# Editing a nanobody against an Rrf2 family transcriptional regulator

Our target is an Rrf2 family transcriptional regulator from Paraburkholderia.

Target sequence: MRLTGFTKYGLLVLVYATVHRDELLTVNQISAAFGISRNHLTKIVHTLGRAGYLSTSRGRAGGLRLGRPAVLITVGEVVRTMEQDFDKAERFDTEHSTSATTAACGLRSTFWAATRAYFDVLDRCTLADLASDHGELTHLLIGRSVDHPPMRQSSS

Starting nanobody, numbered sequentially along the chain: QVQLQESGGGLVQAGGSLRLSCAASGTTSSSIGSGWYRQAPGKQREWVAGILGESIIAYADFVKGRFTISRDNAKNTVFLQMNSLKPEDTAVYYCNRLFRDLPFGPAPWGKGTQVTVSS

Predicted structure:
Amino acid sequence: MRLTGFTKYGLLVLVYATVHRDELLTVNQISAAFGISRNHLTKIVHTLGRAGYLSTSRGRAGGLRLGRPAVLITVGEVVRTMEQDFDKAERFDTEHSTSATTAACGLRSTFWAATRAYFDVLDRCTLADLASDHGELTHLLIGRSVDHPPMRQSSS
Amino acid sequence: QVQLQESGGGLVQAGGSLRLSCAASGTTSSSIGSGWYRQAPGKQREWVAGILGESIIAYADFVKGRFTISRDNAKNTVFLQMNSLKPEDTAVYYCNRLFRDLPFGPAPWGKGTQVTVSS
Repeated sequence: MRLTGFTKYGLLVLVYATVHRDELLTVNQISAAFGISRNHLTKIVHTLGRAGYLSTSRGRAGGLRLGRPAVLITVGEVVRTMEQDFDKAERFDTEHSTSATTAACGLRSTFWAATRAYFDVLDRCTLADLASDHGELTHLLIGRSVDHPPMRQSSS
Repeated sequence: QVQLQESGGGLVQAGGSLRLSCAASGTTSSSIGSGWYRQAPGKQREWVAGILGESIIAYADFVKGRFTISRDNAKNTVFLQMNSLKPEDTAVYYCNRLFRDLPFGPAPWGKGTQVTVSS
């Protein structure tokens, strides 16, 4: 399975916000951290905000933060949100196939089962899990959260 | 196609209670996670409460112990018990649910259920 850049950066933005949960983040900080354009990032933030993964505020203390606890956000649900056409791109279209309908149904069923197994793995992984594995991700995100508490906040 | 239907809203005086329900159709699968959101006019949809897996439950800070999320897996339904309602709780309430057997894409948002709290 191959994720789009849009989805990959969406996940990275959410992990960054999880690692920096004590900060109110700006588009400029995140743009600089990932080396992506402000225009591209604005589209990502808009999608994540509409889906409820990010909260934005205006004014002097305005900025970005997670829209709900990281312990409740799975990687799988984010991928489903941002890859809305993923299913269509990976499925065999049988609507116009007259001679291969049975074989196309068998292939579709097999690929659907593989896709479900893919999401079974991702649905067990939360943003809190990714942030607690801070050796690699924290280093890549430039944030200094090596001393970050590894415990997930399941009661918040 | 999975469809969500919220119900149980209405007009209530401040200090009153309501119980919202979120039913799902178009799936027999168990829910991996569920949540409640609300949207007041001219505002963004904001998260209220959520369940993930069997035991992870969280609430937004503005709930302050007034709301309780729960589920009935046998009926494939999620609930939000809202007590001590305030006028600022006035909004359309939406559920969001993640099912194990969805191939791709989130379940579409339902129409929501209007909650109006009068002073």

Every structure and binding outcome here comes from prediction, and nothing has been measured.

Round 1. We begin with F104->N in the binder's CDR3. In silico, the variant's affinity declines relative to the starting design. F104 rests against the target's M1 and F119, both nonpolar partners for an aromatic ring. With the smaller, polar asparagine, the nanobody cannot be placed reliably on the target, so we have no new contacts to inspect. The likely cost is the loss of hydrophobic packing, and we keep F104.

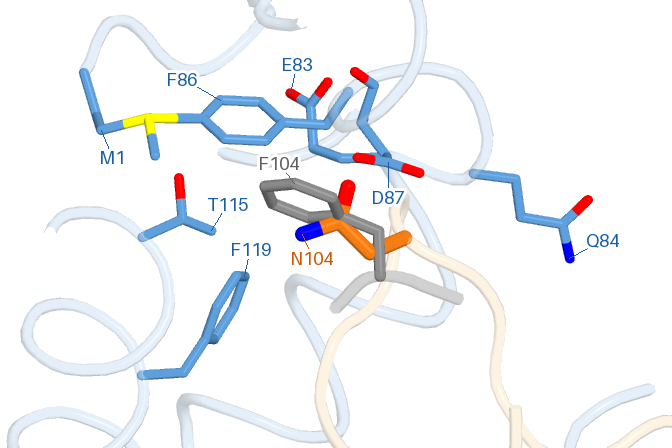
F104->N is laid onto the earlier pose, with the old side chain gray, the new one orange, and target residues including M1, F86 and F119 blue. Each close-up shows one of several predicted models, with close polar atoms joined by dashes; the text counts only contacts that most of the models share.

Round 2. Next we look at P103->E, one position earlier in CDR3, and the predicted call is that it enhances binding. The proline lies against the target's W112, whereas the glutamate finds no lasting partner. Elsewhere, the binder's framework residue Y37 gains a hydrogen bond to the backbone of the target's G52. The local contacts do not explain the improvement, although removing proline's constraint may let the loop settle differently. E103 goes forward in the running best.

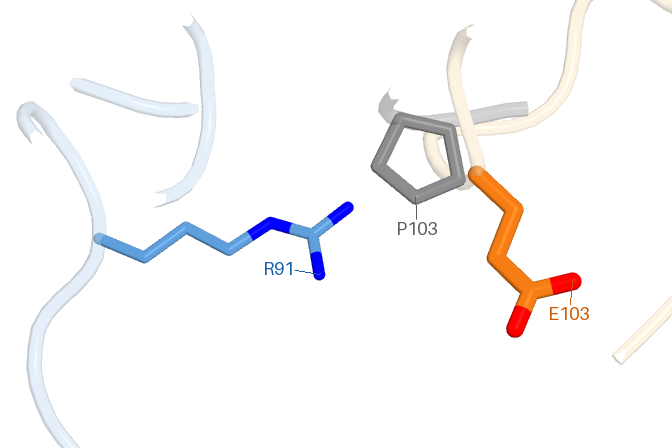
P103->E is shown with the target's R91, the old binder laid onto the new pose.

Round 3. Here G105->D, also in CDR3, sharply lowers predicted binding. The glycine only grazes the target's R80, and you might expect an aspartate to pair with that arginine, but the variant yields no trustworthy model of the complex. Perhaps there is no room for a side chain, or the loop needs a backbone shape that glycine adopts easily. G105 stays.

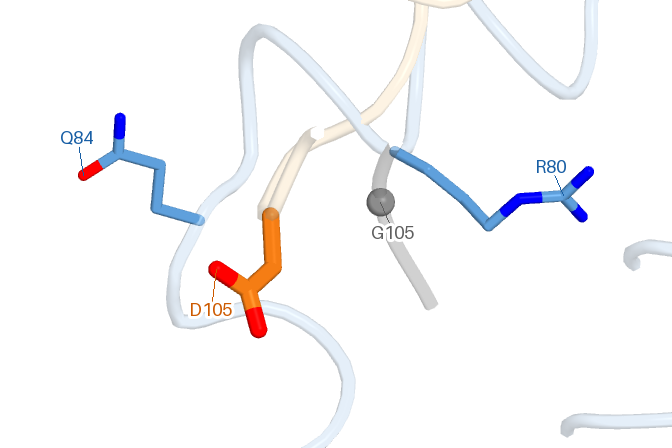
G105->D is laid onto the earlier pose beside the target's R80 and Q84.

Round 4. Grafting L52->P onto the running best greatly loosens its predicted grip on the target. L52, in CDR2, sits against the target's L72 and T74, and with proline the binding arrangement becomes uncertain. Proline restricts the backbone and removes its amide hydrogen, so the damage may reach beyond those contacts to the shape of CDR2. We retain the leucine.

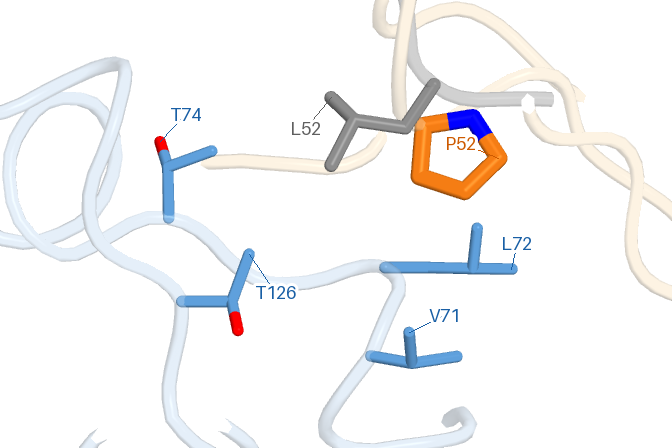
L52->P is laid onto the earlier pose near the target's V71, L72, T74 and T126.

Round 5. Variant G33->R/G53->R is predicted to be affinity-enhancing. Neither glycine has a consistent contact with the target. In CDR1, R33 now forms a salt bridge with the target's E77 and lies against its R68, despite their like charges. In CDR2, R53 hydrogen-bonds to the backbone of the target's D123. The binder's F104 also picks up the target's Q84 and F86, while its L52 leaves the target's L72 and its W109 loses a hydrogen bond to the target's R50 backbone. Long, positive side chains plausibly reach partners that glycine cannot, though this round cannot divide the credit between them. Both arginines go forward.

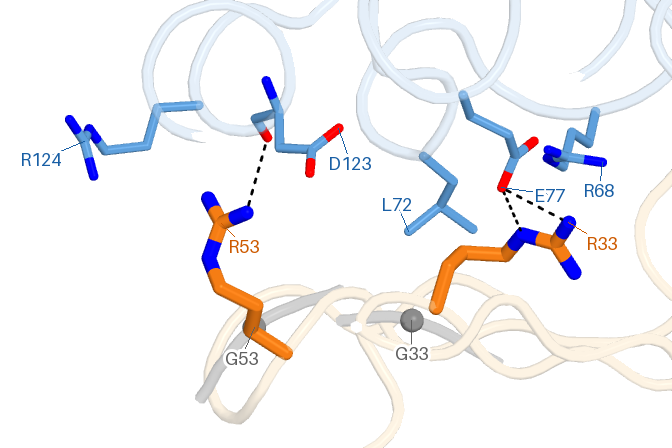
G33->R/G53->R is shown with the target's R68, L72, E77, D123 and R124.

Round 6. We evaluate R53->N for its effect on binding, and the computed call is unfavorable. The hydrogen bond to the target's D123 backbone disappears, and asparagine makes no stable contact in its place. The binder's I56 also loses its packing against the target's L72. Asparagine can donate hydrogen bonds too, so the difference may be reach, which would also fit glycine's lack of contact here. We keep R53.

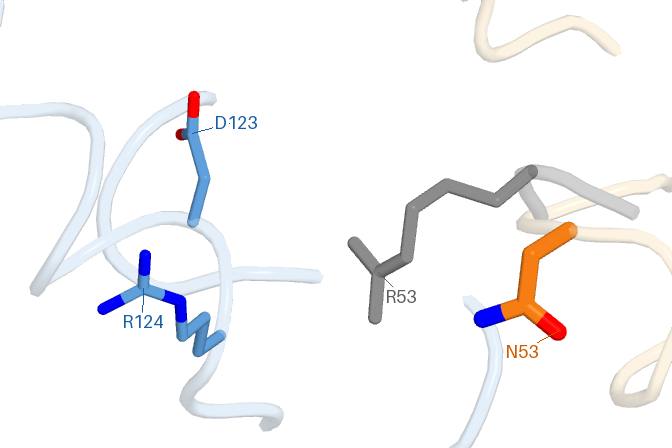
R53->N is shown beside the target's D123 and R124.

Round 7. In silico, the L98->Q variant's affinity improves over the running best. This CDR3 leucine packs against the target's E77. Glutamine preserves that contact and adds hydrogen bonds to the target's T74 and D123, suggesting that a polar side chain suits this polar patch better. Elsewhere, the binder's R33 and Y37 gain packing against the target's L72 and G52, respectively, and its R45 hydrogen-bonds to the target's G49 backbone. In exchange, the binder's L52 and I56 let go of the target's T74 and L72. Q98 joins the running best.

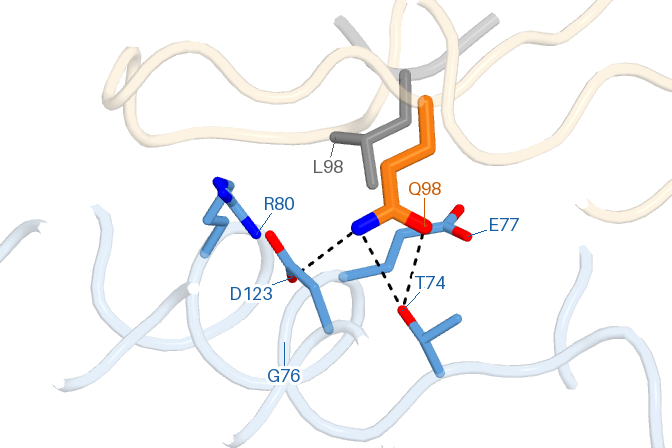
L98->Q is shown among the target's T74, G76, E77, R80 and D123.

Round 8. Now we look at F99->Q in CDR3, and the predicted call is essentially no change in binding. Either side chain only brushes the target's R80, so the ring seems to contribute little to the interface. The binder's Q98 loses its hydrogen bonds to the target's T74 and D123, and its A107 comes away from the target's E77. That cautions us against treating those bonds as the whole explanation for the previous round. We stay with F99.

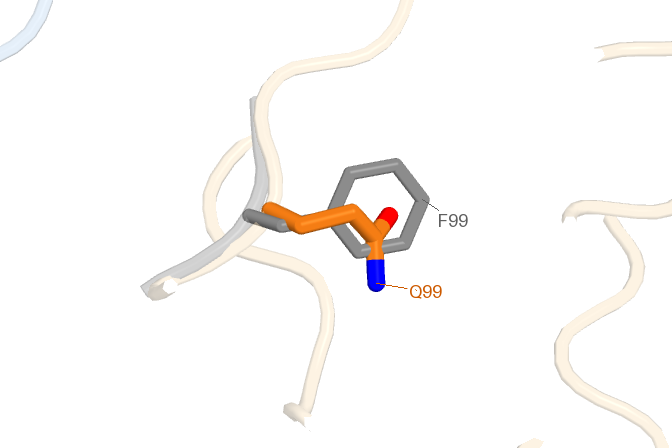
F99->Q is shown with no target residue near enough to draw.

Round 9. Here D101->N keeps predicted binding steady. This CDR3 residue hydrogen-bonds to the target's R80 through its own backbone, both before and after the edit. A backbone contact can survive a change of side chain, which is probably why removing the negative charge matters so little. The running best keeps D101.

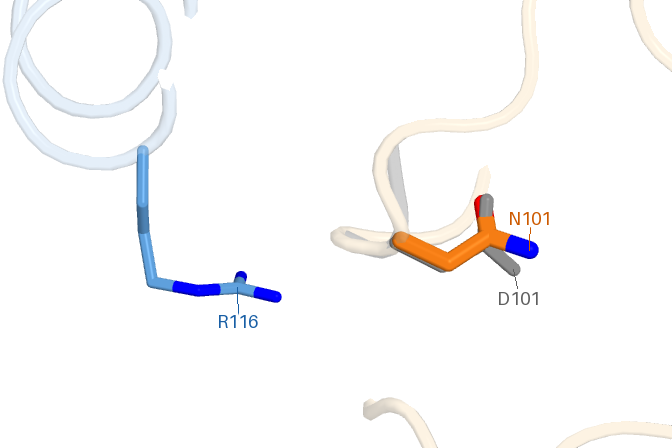
D101->N is shown beside the target's R116.

Round 10. Grafting G50->L/I56->R onto CDR2 of the running best loosens its modelled grip by a large margin. G50 scarcely meets the target's L72, while leucine packs against both R68 and L72. I56 rests on the target's V71, while arginine only skims V71, L72, T126 and D129. The binder's L52 and A58 gain packing on the target's L72, and its R33 shifts its packing from L72 to E77, but its Y37 loses both packing and hydrogen bonding with the target's G52. New contacts, then, need not mean a better design. Added bulk at 50 or lost hydrophobic packing at 56 could be responsible, and we keep neither edit.

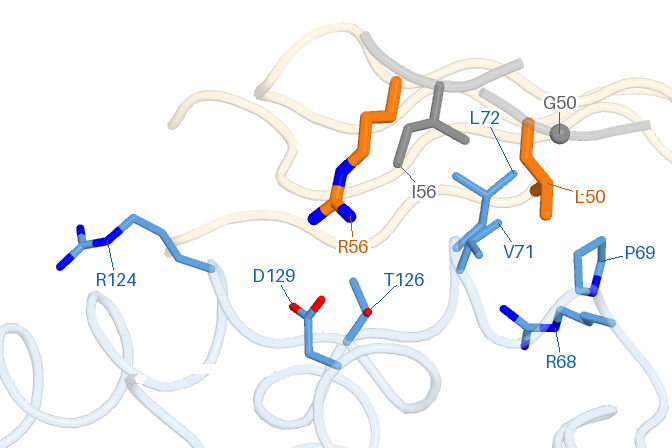
G50->L/I56->R is shown with target residues including R68, V71, L72, T126 and D129.

Round 11. Variant Q98->K/G105->S, with both edits in CDR3, is predicted to be strongly affinity-lowering. Lysine gives up glutamine's hydrogen bonds to the target's T74 and D123 and hardly touches E77, despite their opposite charges. G105 by now makes a backbone-to-backbone hydrogen bond with the target's R80, whereas serine holds no steady contact. Some packing is gained by the binder's R33 and L52, but the losses include its I32 contact with the target's D123 and its Y37 hydrogen bond to the target's G52. A need for glycine at 105 would fit round 3, although lysine may share the blame. Both edits are dropped.

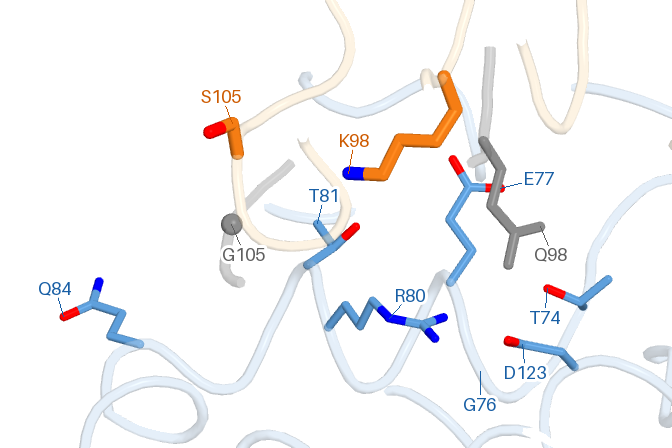
Q98->K/G105->S is shown with target residues including T74, E77, R80 and D123.

Round 12. We evaluate I51->D/E103->D, and the computed call on binding is neutral. Before and after, the binder's position 51 in CDR2 only grazes the target's L72, and its position 103 in CDR3 only grazes R80. Such marginal contacts may explain the tolerance. The binder's L52 regains the target's T74, while the Q98 hydrogen bonds and A107 packing disappear as they do in round 8. The running best is unchanged.

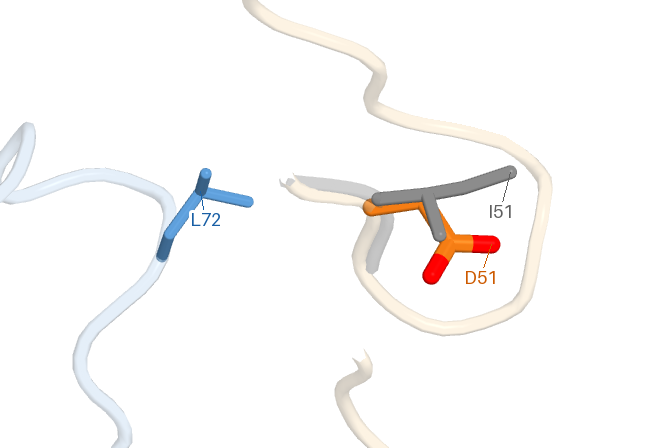
I51->D is shown beside the target's L72.

Round 13. In silico, the I51->P variant's affinity declines steeply relative to the running best. Isoleucine has only a glancing contact with the target's L72, yet with proline no dependable bound arrangement emerges. Since aspartate is tolerated here in round 12, losing a hydrophobic side chain is an unlikely explanation. More probably, proline disturbs the backbone that supports CDR2, as we suspect at position 52. I51 stays.

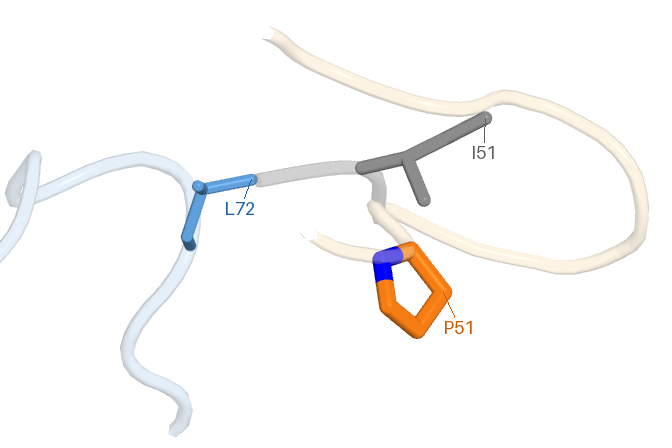
I51->P is laid onto the earlier pose next to the target's L72.

Round 14. We look at F99->L in CDR3, and the predicted call is that binding stays about the same. Leucine, like phenylalanine, makes only slight contact with the target's R80. Aromatic, polar and aliphatic side chains all fare alike here, suggesting that the target asks little of this position. We keep F99.

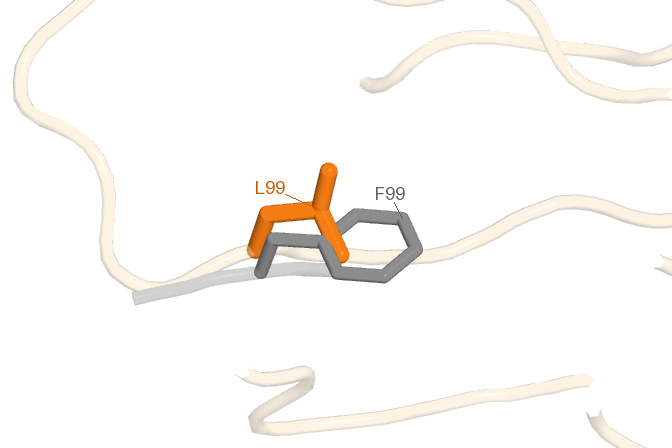
F99->L is shown with no target residue within drawing range.

Round 15. Here Q98->E/L102->N, both in CDR3, keeps expected binding roughly level. E98 loses glutamine's hydrogen bonds and forms a salt bridge with the target's R80, while still lying against E77, now a like charge. L102 packs against the target's W112, T115, R116 and F119, and asparagine retains only W112 and T115. Other contacts shift too: the binder's W109 regains its bond to the target's R50 backbone, and its R100 loses a backbone hydrogen bond to the target's R80. Gains and losses may cancel, or each edit may matter little. Neither goes forward.

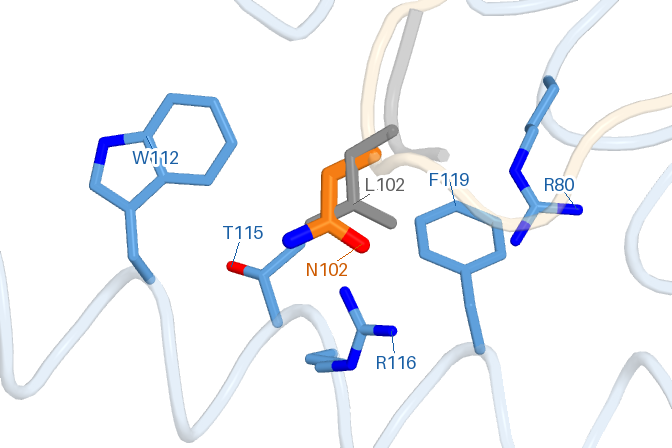
L102->N is shown with the target's R80, W112, T115, R116 and F119.

The best design overall is the one from round 7, carrying G33->R/G53->R/L98->Q/P103->E. It is predicted to bind far better than the start, and its interface is modelled with confidence.

Final sequence: QVQLQESGGGLVQAGGSLRLSCAASGTTSSSIRSGWYRQAPGKQREWVAGILRESIIAYADFVKGRFTISRDNAKNTVFLQMNSLKPEDTAVYYCNRQFRDLEFGPAPWGKGTQVTVSS

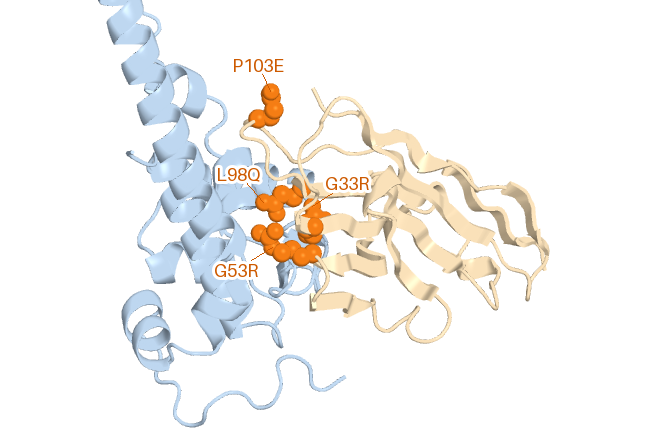
The whole final complex shows the target in pale blue, the binder in pale orange, and the side chains that differ from the start as orange spheres.

So what does this target want from a binder? Around its T74, E77 and D123, the predictions favor long, polar side chains: glutamine at binder position 98 and arginines at 33 and 53. R33 makes a salt bridge with the target's E77 but is never tested alone. R53 does better than asparagine, although in the final model it sits near the target's like-charged R124 without its earlier hydrogen bond.

In the rest of CDR3, the predictions favor an aromatic F104 against the target's F86 and F119, glycine at 105 against the target's R80 backbone, and glutamate over proline at 103. The binder's R100 pairs with the target's D120, and its L102 covers the patch around the target's W112. The unedited framework residues Y37, Q44, R45 and W47 also carry part of the modelled interface, while binder positions 99 and 101 tolerate the substitutions tried.

The predictions argue against proline at binder positions 51 and 52, asparagine at 53 or 104, and replacing G105. They also disfavor bulk at 50 combined with arginine at 56, and lysine at 98 combined with serine at 105.